Residue replacements in a nanobody against an ACB domain-containing protein

The target is an ACB domain-containing protein from Bacillariaceae.

Target sequence: MSDLKAKFEEAAEKARVVQGVSNDDKLKLYGLFKQATQGPIGDRARPSLFSPTERAKFDAWAAFDDIDKQTAMTEYVALVATL

Starting nanobody, numbered sequentially along the chain: QVQLQESGGGLVQAGGSLRLSCAASGSTSDIDAEDWDRQAPGKQRELVATIALYGIIVYADSVKGRFTISRDNAKNTVYLQMNSLKPEDTAVYYCNAGQILPDDPDDEYWGQGTQVTVSS

Backbone model:
Amino acid sequence: MSDLKAKFEEAAEKARVVQGVSNDDKLKLYGLFKQATQGPIGDRARPSLFSPTERAKFDAWAAFDDIDKQTAMTEYVALVATL
Amino acid sequence: QVQLQESGGGLVQAGGSLRLSCAASGSTSDIDAEDWDRQAPGKQRELVATIALYGIIVYADSVKGRFTISRDNAKNTVYLQMNSLKPEDTAVYYCNAGQILPDDPDDEYWGQGTQVTVSS
């Protein structure tokens, strides 16, 4: 028996060891993971311009505000499979 | 894990130059951004310079035109070239390394700091 959560957890383990991932793909993985595990970013404040990596992470998570956790898990699994 | 080791601090007269180095070892492929921060006595730690995603470089206004951050990827080392030093630059300088993945406070790495003292 396999279900989405088990596939998601397996994909997360693969993502820990994959090498050579572009910044764009790292940010997309981050955003999908946060949406899948914590849901929408909500009303959190966007980080300062003096924190460009944290702003990029914030924006990556916010980009998935309109999808539910199960969809985020599915997209995460699909992205890891291309790596 | 990542270990950071700073070097290059010391005593210098106003108008002089120093070059700080931050050498990274360990799982360095996980590092996506590096910063130099400083903390003077009685003040809050402040960002001095950063190399972020896509090669974006940010400097504090107080150091623009005088300091240059650069990275040598073959040596896993980030440099801070500090020119035209002023007594106001006196501080402990820290390097910091960050990661996009995973999002965990334990994945932010700091050096132990190197003292820079600028005499008038």

Every structure and outcome described here comes from computation rather than experiment.

The first trial changes the binder's Leu53 to Ile in CDR2 and Gln99 to Val in CDR3, and the modelled interface improves over the start. Leu53 lies against target Leu27 and Thr53, whereas Ile53 meets Asn23 and Thr53 and makes a backbone hydrogen bond to the latter. Binder Tyr54 gains a backbone hydrogen bond to Asn23, so the earlier branching of isoleucine may reseat the loop. Position 99 only grazes target Lys57 either way. Both replacements enter the baseline, the best design so far, against which each trial is judged.

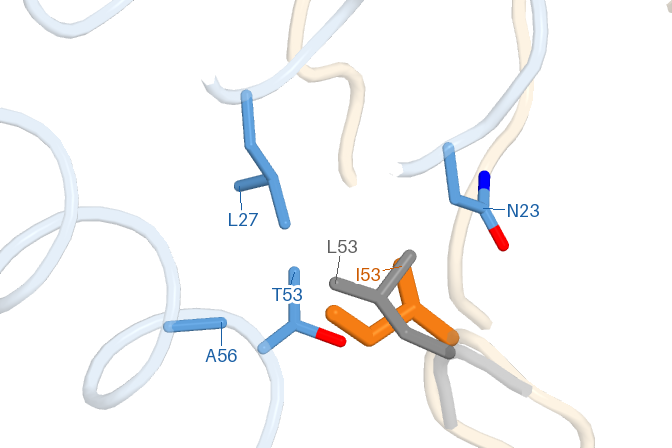
Leu53 to Ile near target Asn23, Leu27 and Thr53, with the old side chain gray, the new one orange and target residues blue. Throughout, dashed lines are the polar contacts of just the one model drawn; some don't hold up in repeat predictions, and the text doesn't count them.

Trial 2 changes Ile100 to Leu and Asp107 to Thr in CDR3. The modelled interface deteriorates sharply, and the binder cannot be placed reliably. In the baseline, Ile100 nestles against target Lys26, Leu27 and Tyr30, while Asp107 forms a salt bridge with Lys57. Either the altered hydrophobic shape or the missing charge could be responsible.

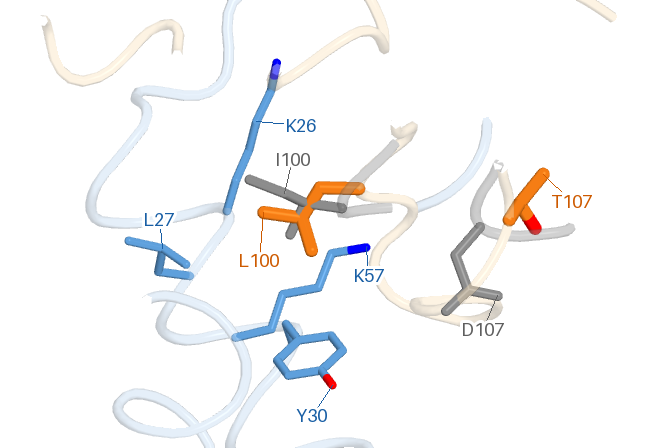
Ile100 to Leu and Asp107 to Thr, with target Lys26, Leu27, Tyr30 and Lys57.

In trial 3, Asp103 to Asn and Asp104 to Thr make the modelled interface deteriorate greatly. Asp103 rests on target Tyr30, and Asp104 brushes Gln38. The variant has no dependable placement, but removing two CDR3 acids may be costly near the target's basic Arg16 and Lys34.

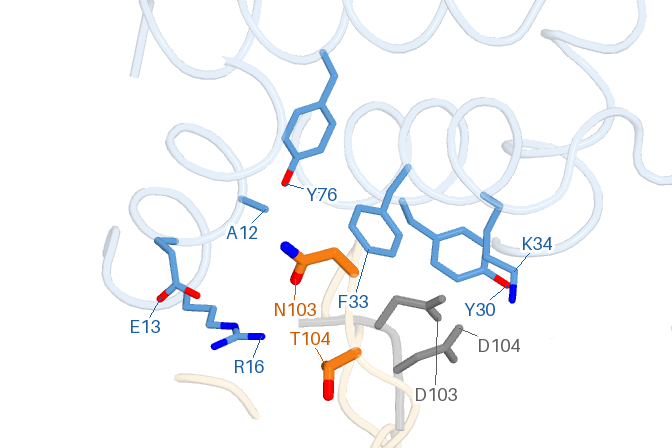
Asp103 to Asn and Asp104 to Thr, overlaid on the earlier pose near target Arg16, Tyr30 and Lys34.

Trial 4 pairs Tyr54 to Gly with Val58 to Met in CDR2, and the modelled interface deteriorates severely. Tyr54 covers target Asn23, Asp24 and Leu27 and hydrogen-bonds to Asp24, while Val58 touches Phe50 and Pro52. Glycine has neither ring nor hydroxyl, and methionine may be too long, although the new contacts are uncertain.

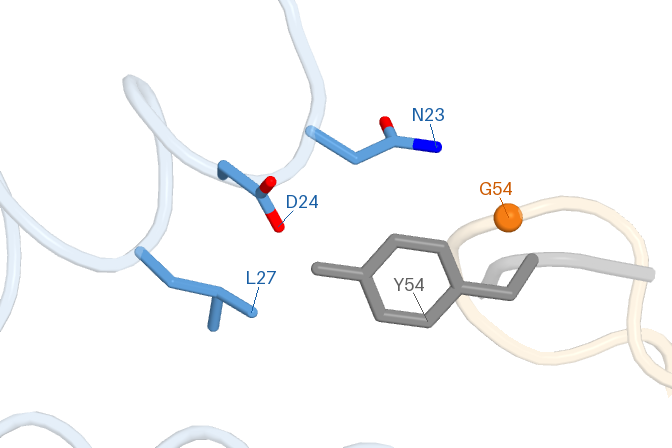
Tyr54 to Gly beside target Asn23, Asp24 and Leu27.

Trial 5 changes Asp32 to Gln in CDR1 and Val99 to Tyr. The modelled interface deteriorates heavily, leaving no credible arrangement. Glutamine cannot keep the salt bridge to target Lys26, and tyrosine adds bulk where valine scarcely reaches Lys57. The two effects cannot be separated.

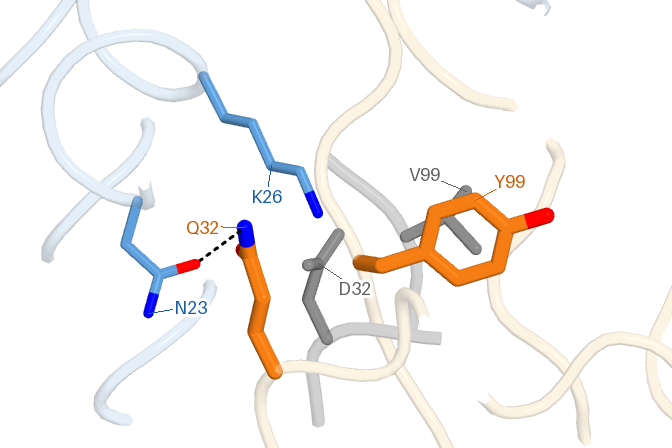
Asp32 to Gln and Val99 to Tyr, with target Asn23 and Lys26.

Trial 6 combines Asp32 to Gln with Asp103 to Trp, and again the modelled interface deteriorates greatly. The charge pairing with target Lys26 is removed, and a large ring replaces the small acid against Tyr30. Crowding is plausible, but there is no trustworthy structure to confirm it.

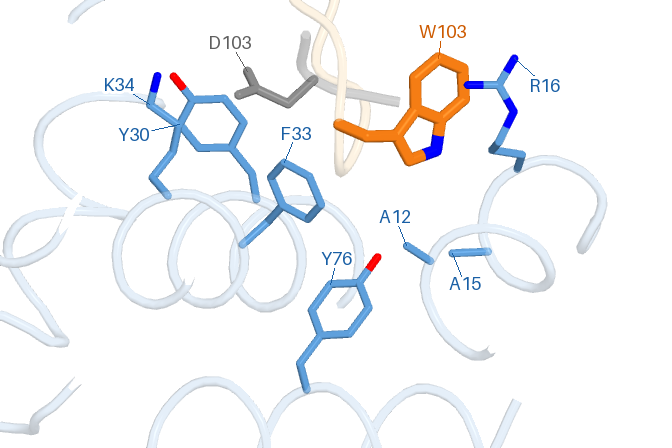
Asp103 to Trp among target Arg16, Tyr30, Phe33 and Lys34.

With Ala52 to Tyr and Val58 to Ile in trial 7, the modelled interface deteriorates sharply and the binder's position becomes uncertain. Both original CDR2 residues sit against target Pro52, and Val58 also meets Phe50. This nonpolar patch may leave little room for larger side chains.

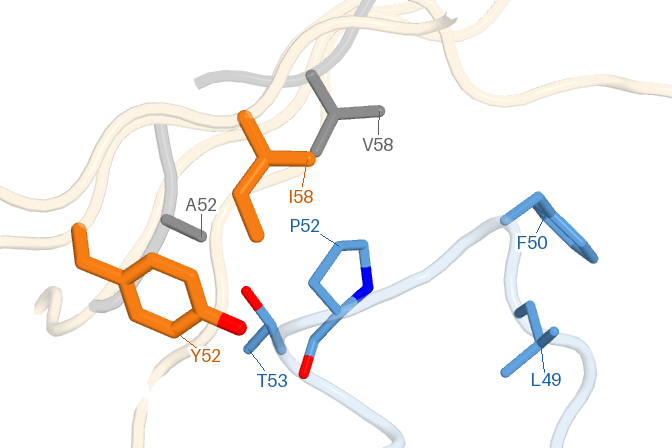
Ala52 to Tyr and Val58 to Ile beside target Phe50, Pro52 and Thr53.

Trial 8 changes Gly98 to Leu and Leu101 to Gly in CDR3, and the modelled interface improves. Leu98 reaches target Thr53, where glycine had no lasting contact. Gly101 gives up leucine's packing against Lys26 and Leu29 and only skims Arg16 and Tyr30. Binder Asp30 gains a backbone hydrogen bond to Lys26, binder Asp32 bonds to Asn23, and Ile100 trades Tyr30 for Thr53. Meanwhile, binder Ala33 leaves Thr53 and Tyr54 loses its backbone bond to Asn23. Moving the flexible glycine may let CDR3 settle differently. Both replacements join the baseline.

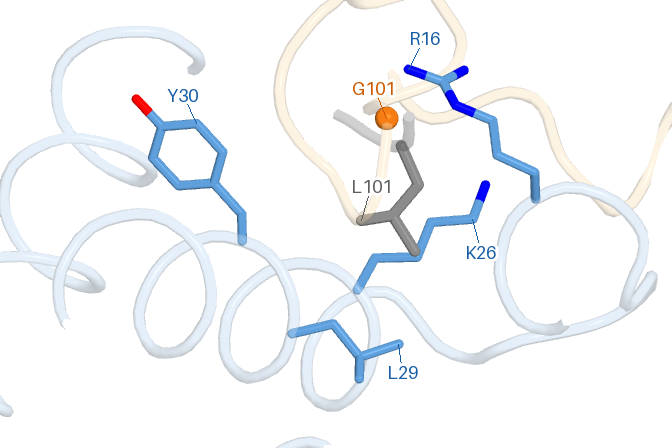
Leu101 to Gly near target Arg16, Lys26, Leu29 and Tyr30.

Trial 9 makes Tyr54 to Pro and Asp103 to Trp. The modelled interface deteriorates severely, with no reliable fit. Asp103 now lies against target Phe33 and forms a salt bridge with Arg16, which tryptophan cannot reproduce. Proline constrains the backbone and lacks tyrosine's hydroxyl for bonding to target Asp24.

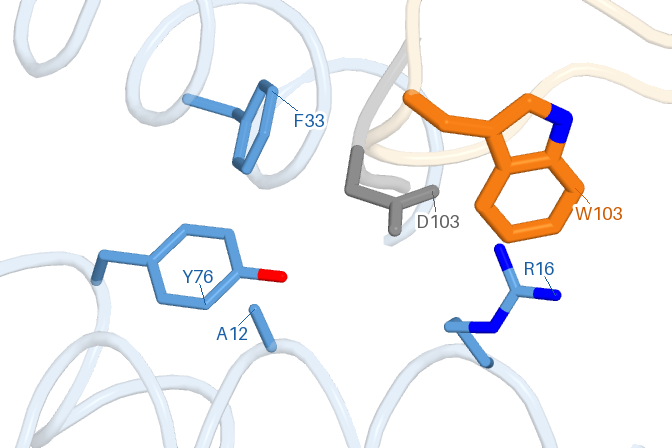
Asp103 to Trp near target Arg16, Phe33 and Tyr76.

Trial 10 changes Asp32 to Ser and, in CDR3, Pro105 to Arg. The modelled interface improves greatly, and both replacements are carried forward. Ser32 keeps the hydrogen bond to target Asn23 but loses the packing and salt bridge with Lys26. Arg105 retains a backbone hydrogen bond to target Arg16 while bringing a like charge close to it. Binder Asp104 also loses its contacts with Tyr30 and Lys34, including a salt bridge. These contacts do not explain the gain.

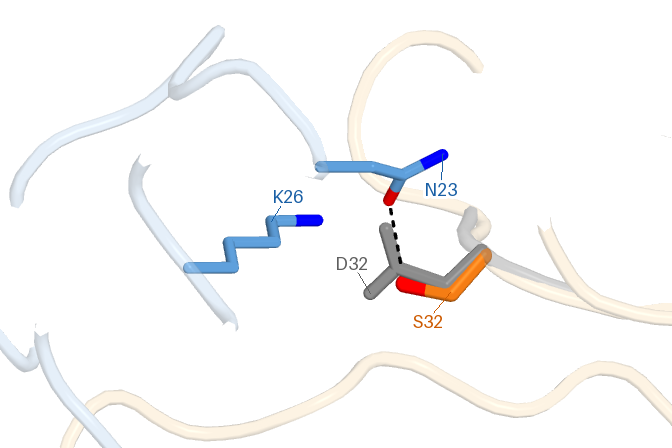
Asp32 to Ser beside target Asn23 and Lys26.

In trial 11, Asp106 to Gly and Asp107 to Asn cause the modelled interface to deteriorate sharply. These CDR3 acids form salt bridges with target Lys57 and Arg16, respectively. The variant cannot be positioned with confidence, but losing both pairs probably outweighs any relief of repulsion between Asp106 and target Glu54.

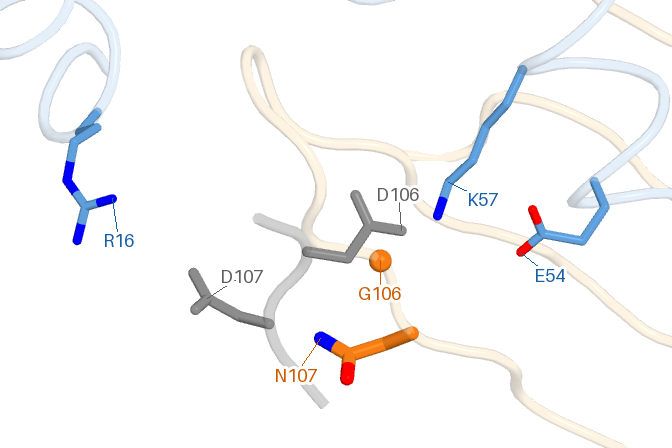
Asp106 to Gly and Asp107 to Asn, with target Arg16, Glu54 and Lys57.

Trial 12 changes Ser29 to Asp in CDR1 and Arg105 to Asn. The modelled interface is essentially unchanged, so the baseline stands. Position 29 loses a faint contact with target Gly20. Asn105 keeps the backbone bond to Arg16 without the like charge, and binder Asp104 regains its salt bridge to Lys34. Arginine itself therefore seems dispensable at 105.

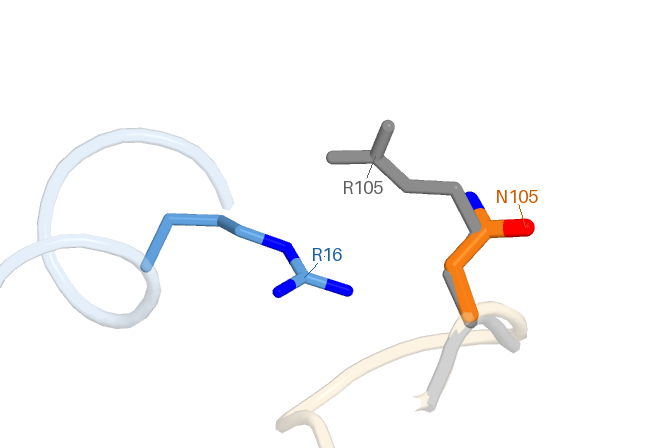
Arg105 to Asn beside target Arg16.

Trial 13 couples Tyr54 to Gly with Asp107 to Tyr, and the modelled interface deteriorates greatly. Neither new residue holds a steady contact. Position 54 loses its packing against target Asn23 and Leu27 and its bond to Asp24, while position 107 loses its salt bridge to Arg16. The effect spreads, as binder Ile100 leaves Lys26 and Arg105 loses its backbone bond to Arg16.

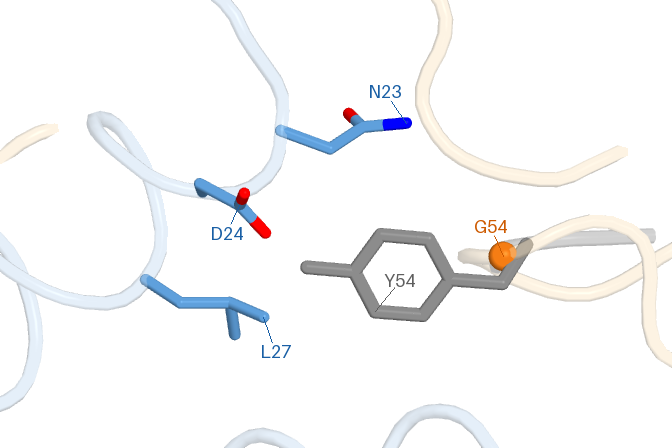
Tyr54 to Gly, with target Asn23, Asp24 and Leu27.

After Ser32 to Arg and Gly101 to Tyr in trial 14, the modelled interface deteriorates heavily and no convincing complex forms. Ser32 bonds to target Asn23, and Gly101 skims Arg16, Lys26 and Tyr30. Both sites may be too tight for large residues, and arginine could also repel Lys26.

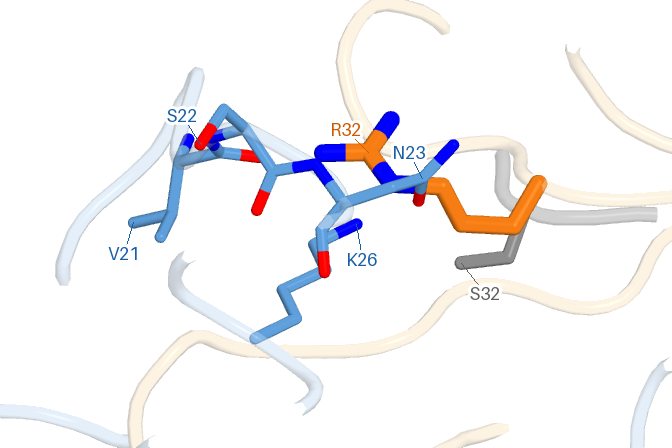
Ser32 to Arg, overlaid on the earlier pose near target Val21, Asn23 and Lys26.

Trial 15 joins Ser32 to Arg with Asp103 to Leu. Here too the modelled interface deteriorates greatly, leaving the new contacts unknown. Leucine might suit target Phe33 but cannot replace the salt bridge to Arg16, and arginine may disturb the bond to Asn23.

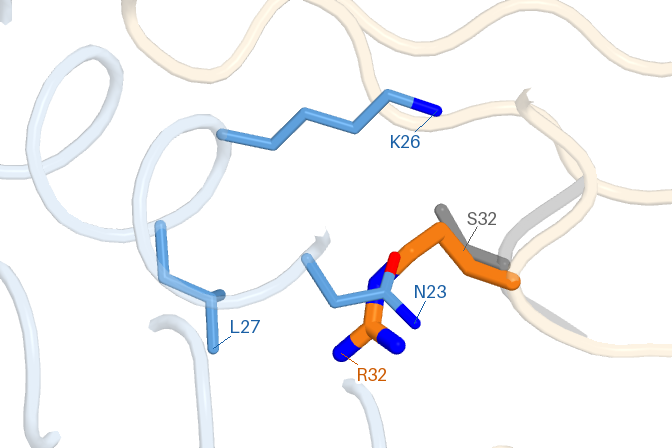
Ser32 to Arg, overlaid on the earlier pose near target Asn23, Lys26 and Leu27.

Trial 16 changes Ser29 to Asp and Asp104 to Tyr, and the modelled interface deteriorates severely, with no dependable placement. Ser29 hardly meets target Gly20, whereas Asp104 rests against Phe33. Because Asp29 is tolerated in trial 12, suspicion falls on the bulky tyrosine, though it is not tested alone.

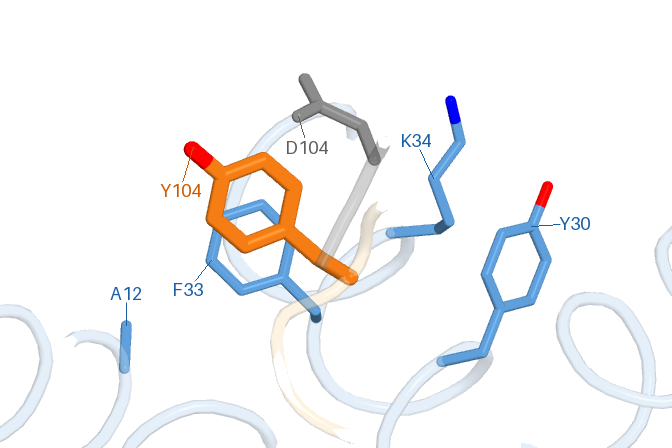
Asp104 to Tyr near target Tyr30, Phe33 and Lys34.

With Ile53 to His and Pro102 to Phe in trial 17, the modelled interface deteriorates sharply. Ile53 now contacts target Asn23, Leu27 and Thr53. In CDR3, Pro102 fits against Ala15, Arg16 and Leu29, and its backbone bonds to target Tyr76. Aromatic rings may overfill either site, although the variant's geometry is unresolved.

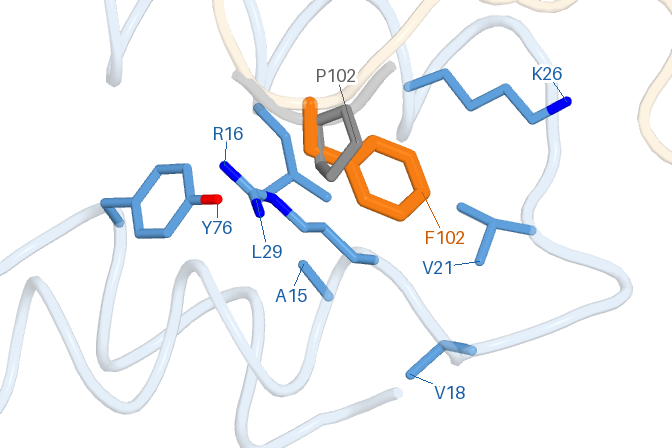
Pro102 to Phe among target Ala15, Arg16, Leu29 and Tyr76.

Trial 18 makes Gly101 to Pro and Asp103 to Gln. The modelled interface deteriorates greatly, and the binder finds no reliable position. Proline may forbid a loop shape that glycine allows, while glutamine removes the charge that pairs with target Arg16.

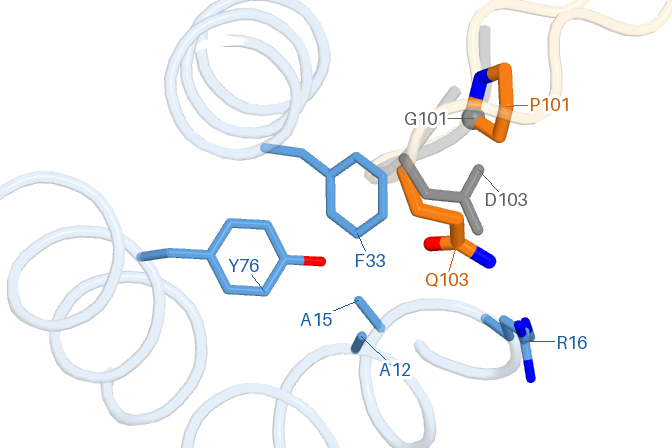
Gly101 to Pro and Asp103 to Gln, with target Arg16, Phe33 and Tyr76.

Trial 19 changes Tyr54 to Leu and Ile56 to Met in CDR2, and the modelled interface deteriorates. Leu54 still touches target Leu27 but loses Asn23 and the bond to Asp24, while Met56 preserves contact with Pro52. Binder Ser32 switches its bond from Asn23 to Lys26, Ala52 reaches Thr53, and Ile53 gains a backbone bond to Asn23. However, Ile100 leaves target Lys26 and Arg105 loses its bond to Arg16. Hydrophobicity alone may be insufficient at 54.

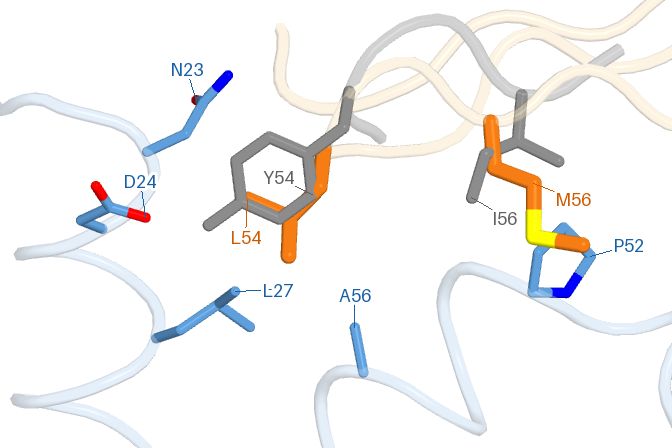
Tyr54 to Leu and Ile56 to Met, with target Asn23, Asp24, Leu27 and Pro52.

The best design is the baseline from trial 10, whose modelled interface is greatly improved over the start and confidently predicted. It carries Asp32 to Ser, Leu53 to Ile, Gly98 to Leu, Gln99 to Val, Leu101 to Gly and Pro105 to Arg.

Final sequence: QVQLQESGGGLVQAGGSLRLSCAASGSTSDISAEDWDRQAPGKQRELVATIAIYGIIVYADSVKGRFTISRDNAKNTVYLQMNSLKPEDTAVYYCNALVIGPDDRDDEYWGQGTQVTVSS

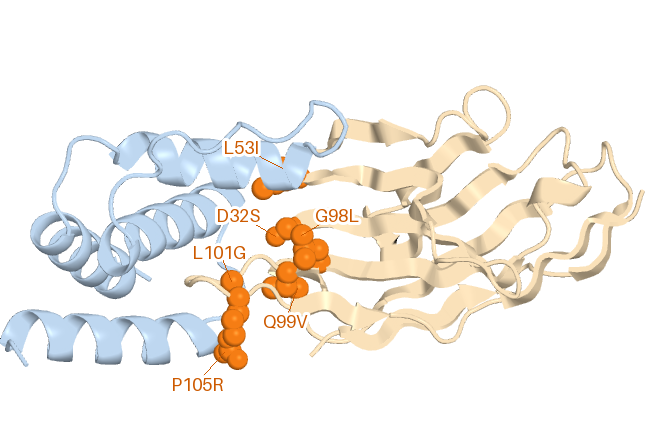
The final complex, with the target pale blue, the binder pale orange and side chains that differ from the start as orange spheres.

Since all replacements come in pairs, preferences at single positions remain inferences. In CDR2, the predictions favor compact nonpolar residues at 52, 56 and 58 against the target's Phe50 and Pro52 patch. They also favor isoleucine at 53 and a tyrosine at 54 that can both cover Leu27 and bond to Asp24. In CDR1, a small polar residue at 32 suits target Asn23 and needs no salt bridge to Lys26.

In CDR3, the predictions favor Ile100 and Pro102 for packing, with a flexible glycine between them. They favor acids at 103 and 107 facing target Arg16, and another at 106 facing Lys57, while position 105 bonds through its backbone and appears more tolerant. They argue against neutralizing these acids, removing Tyr54, or placing bulky side chains at 32, 52 or 101 through 104.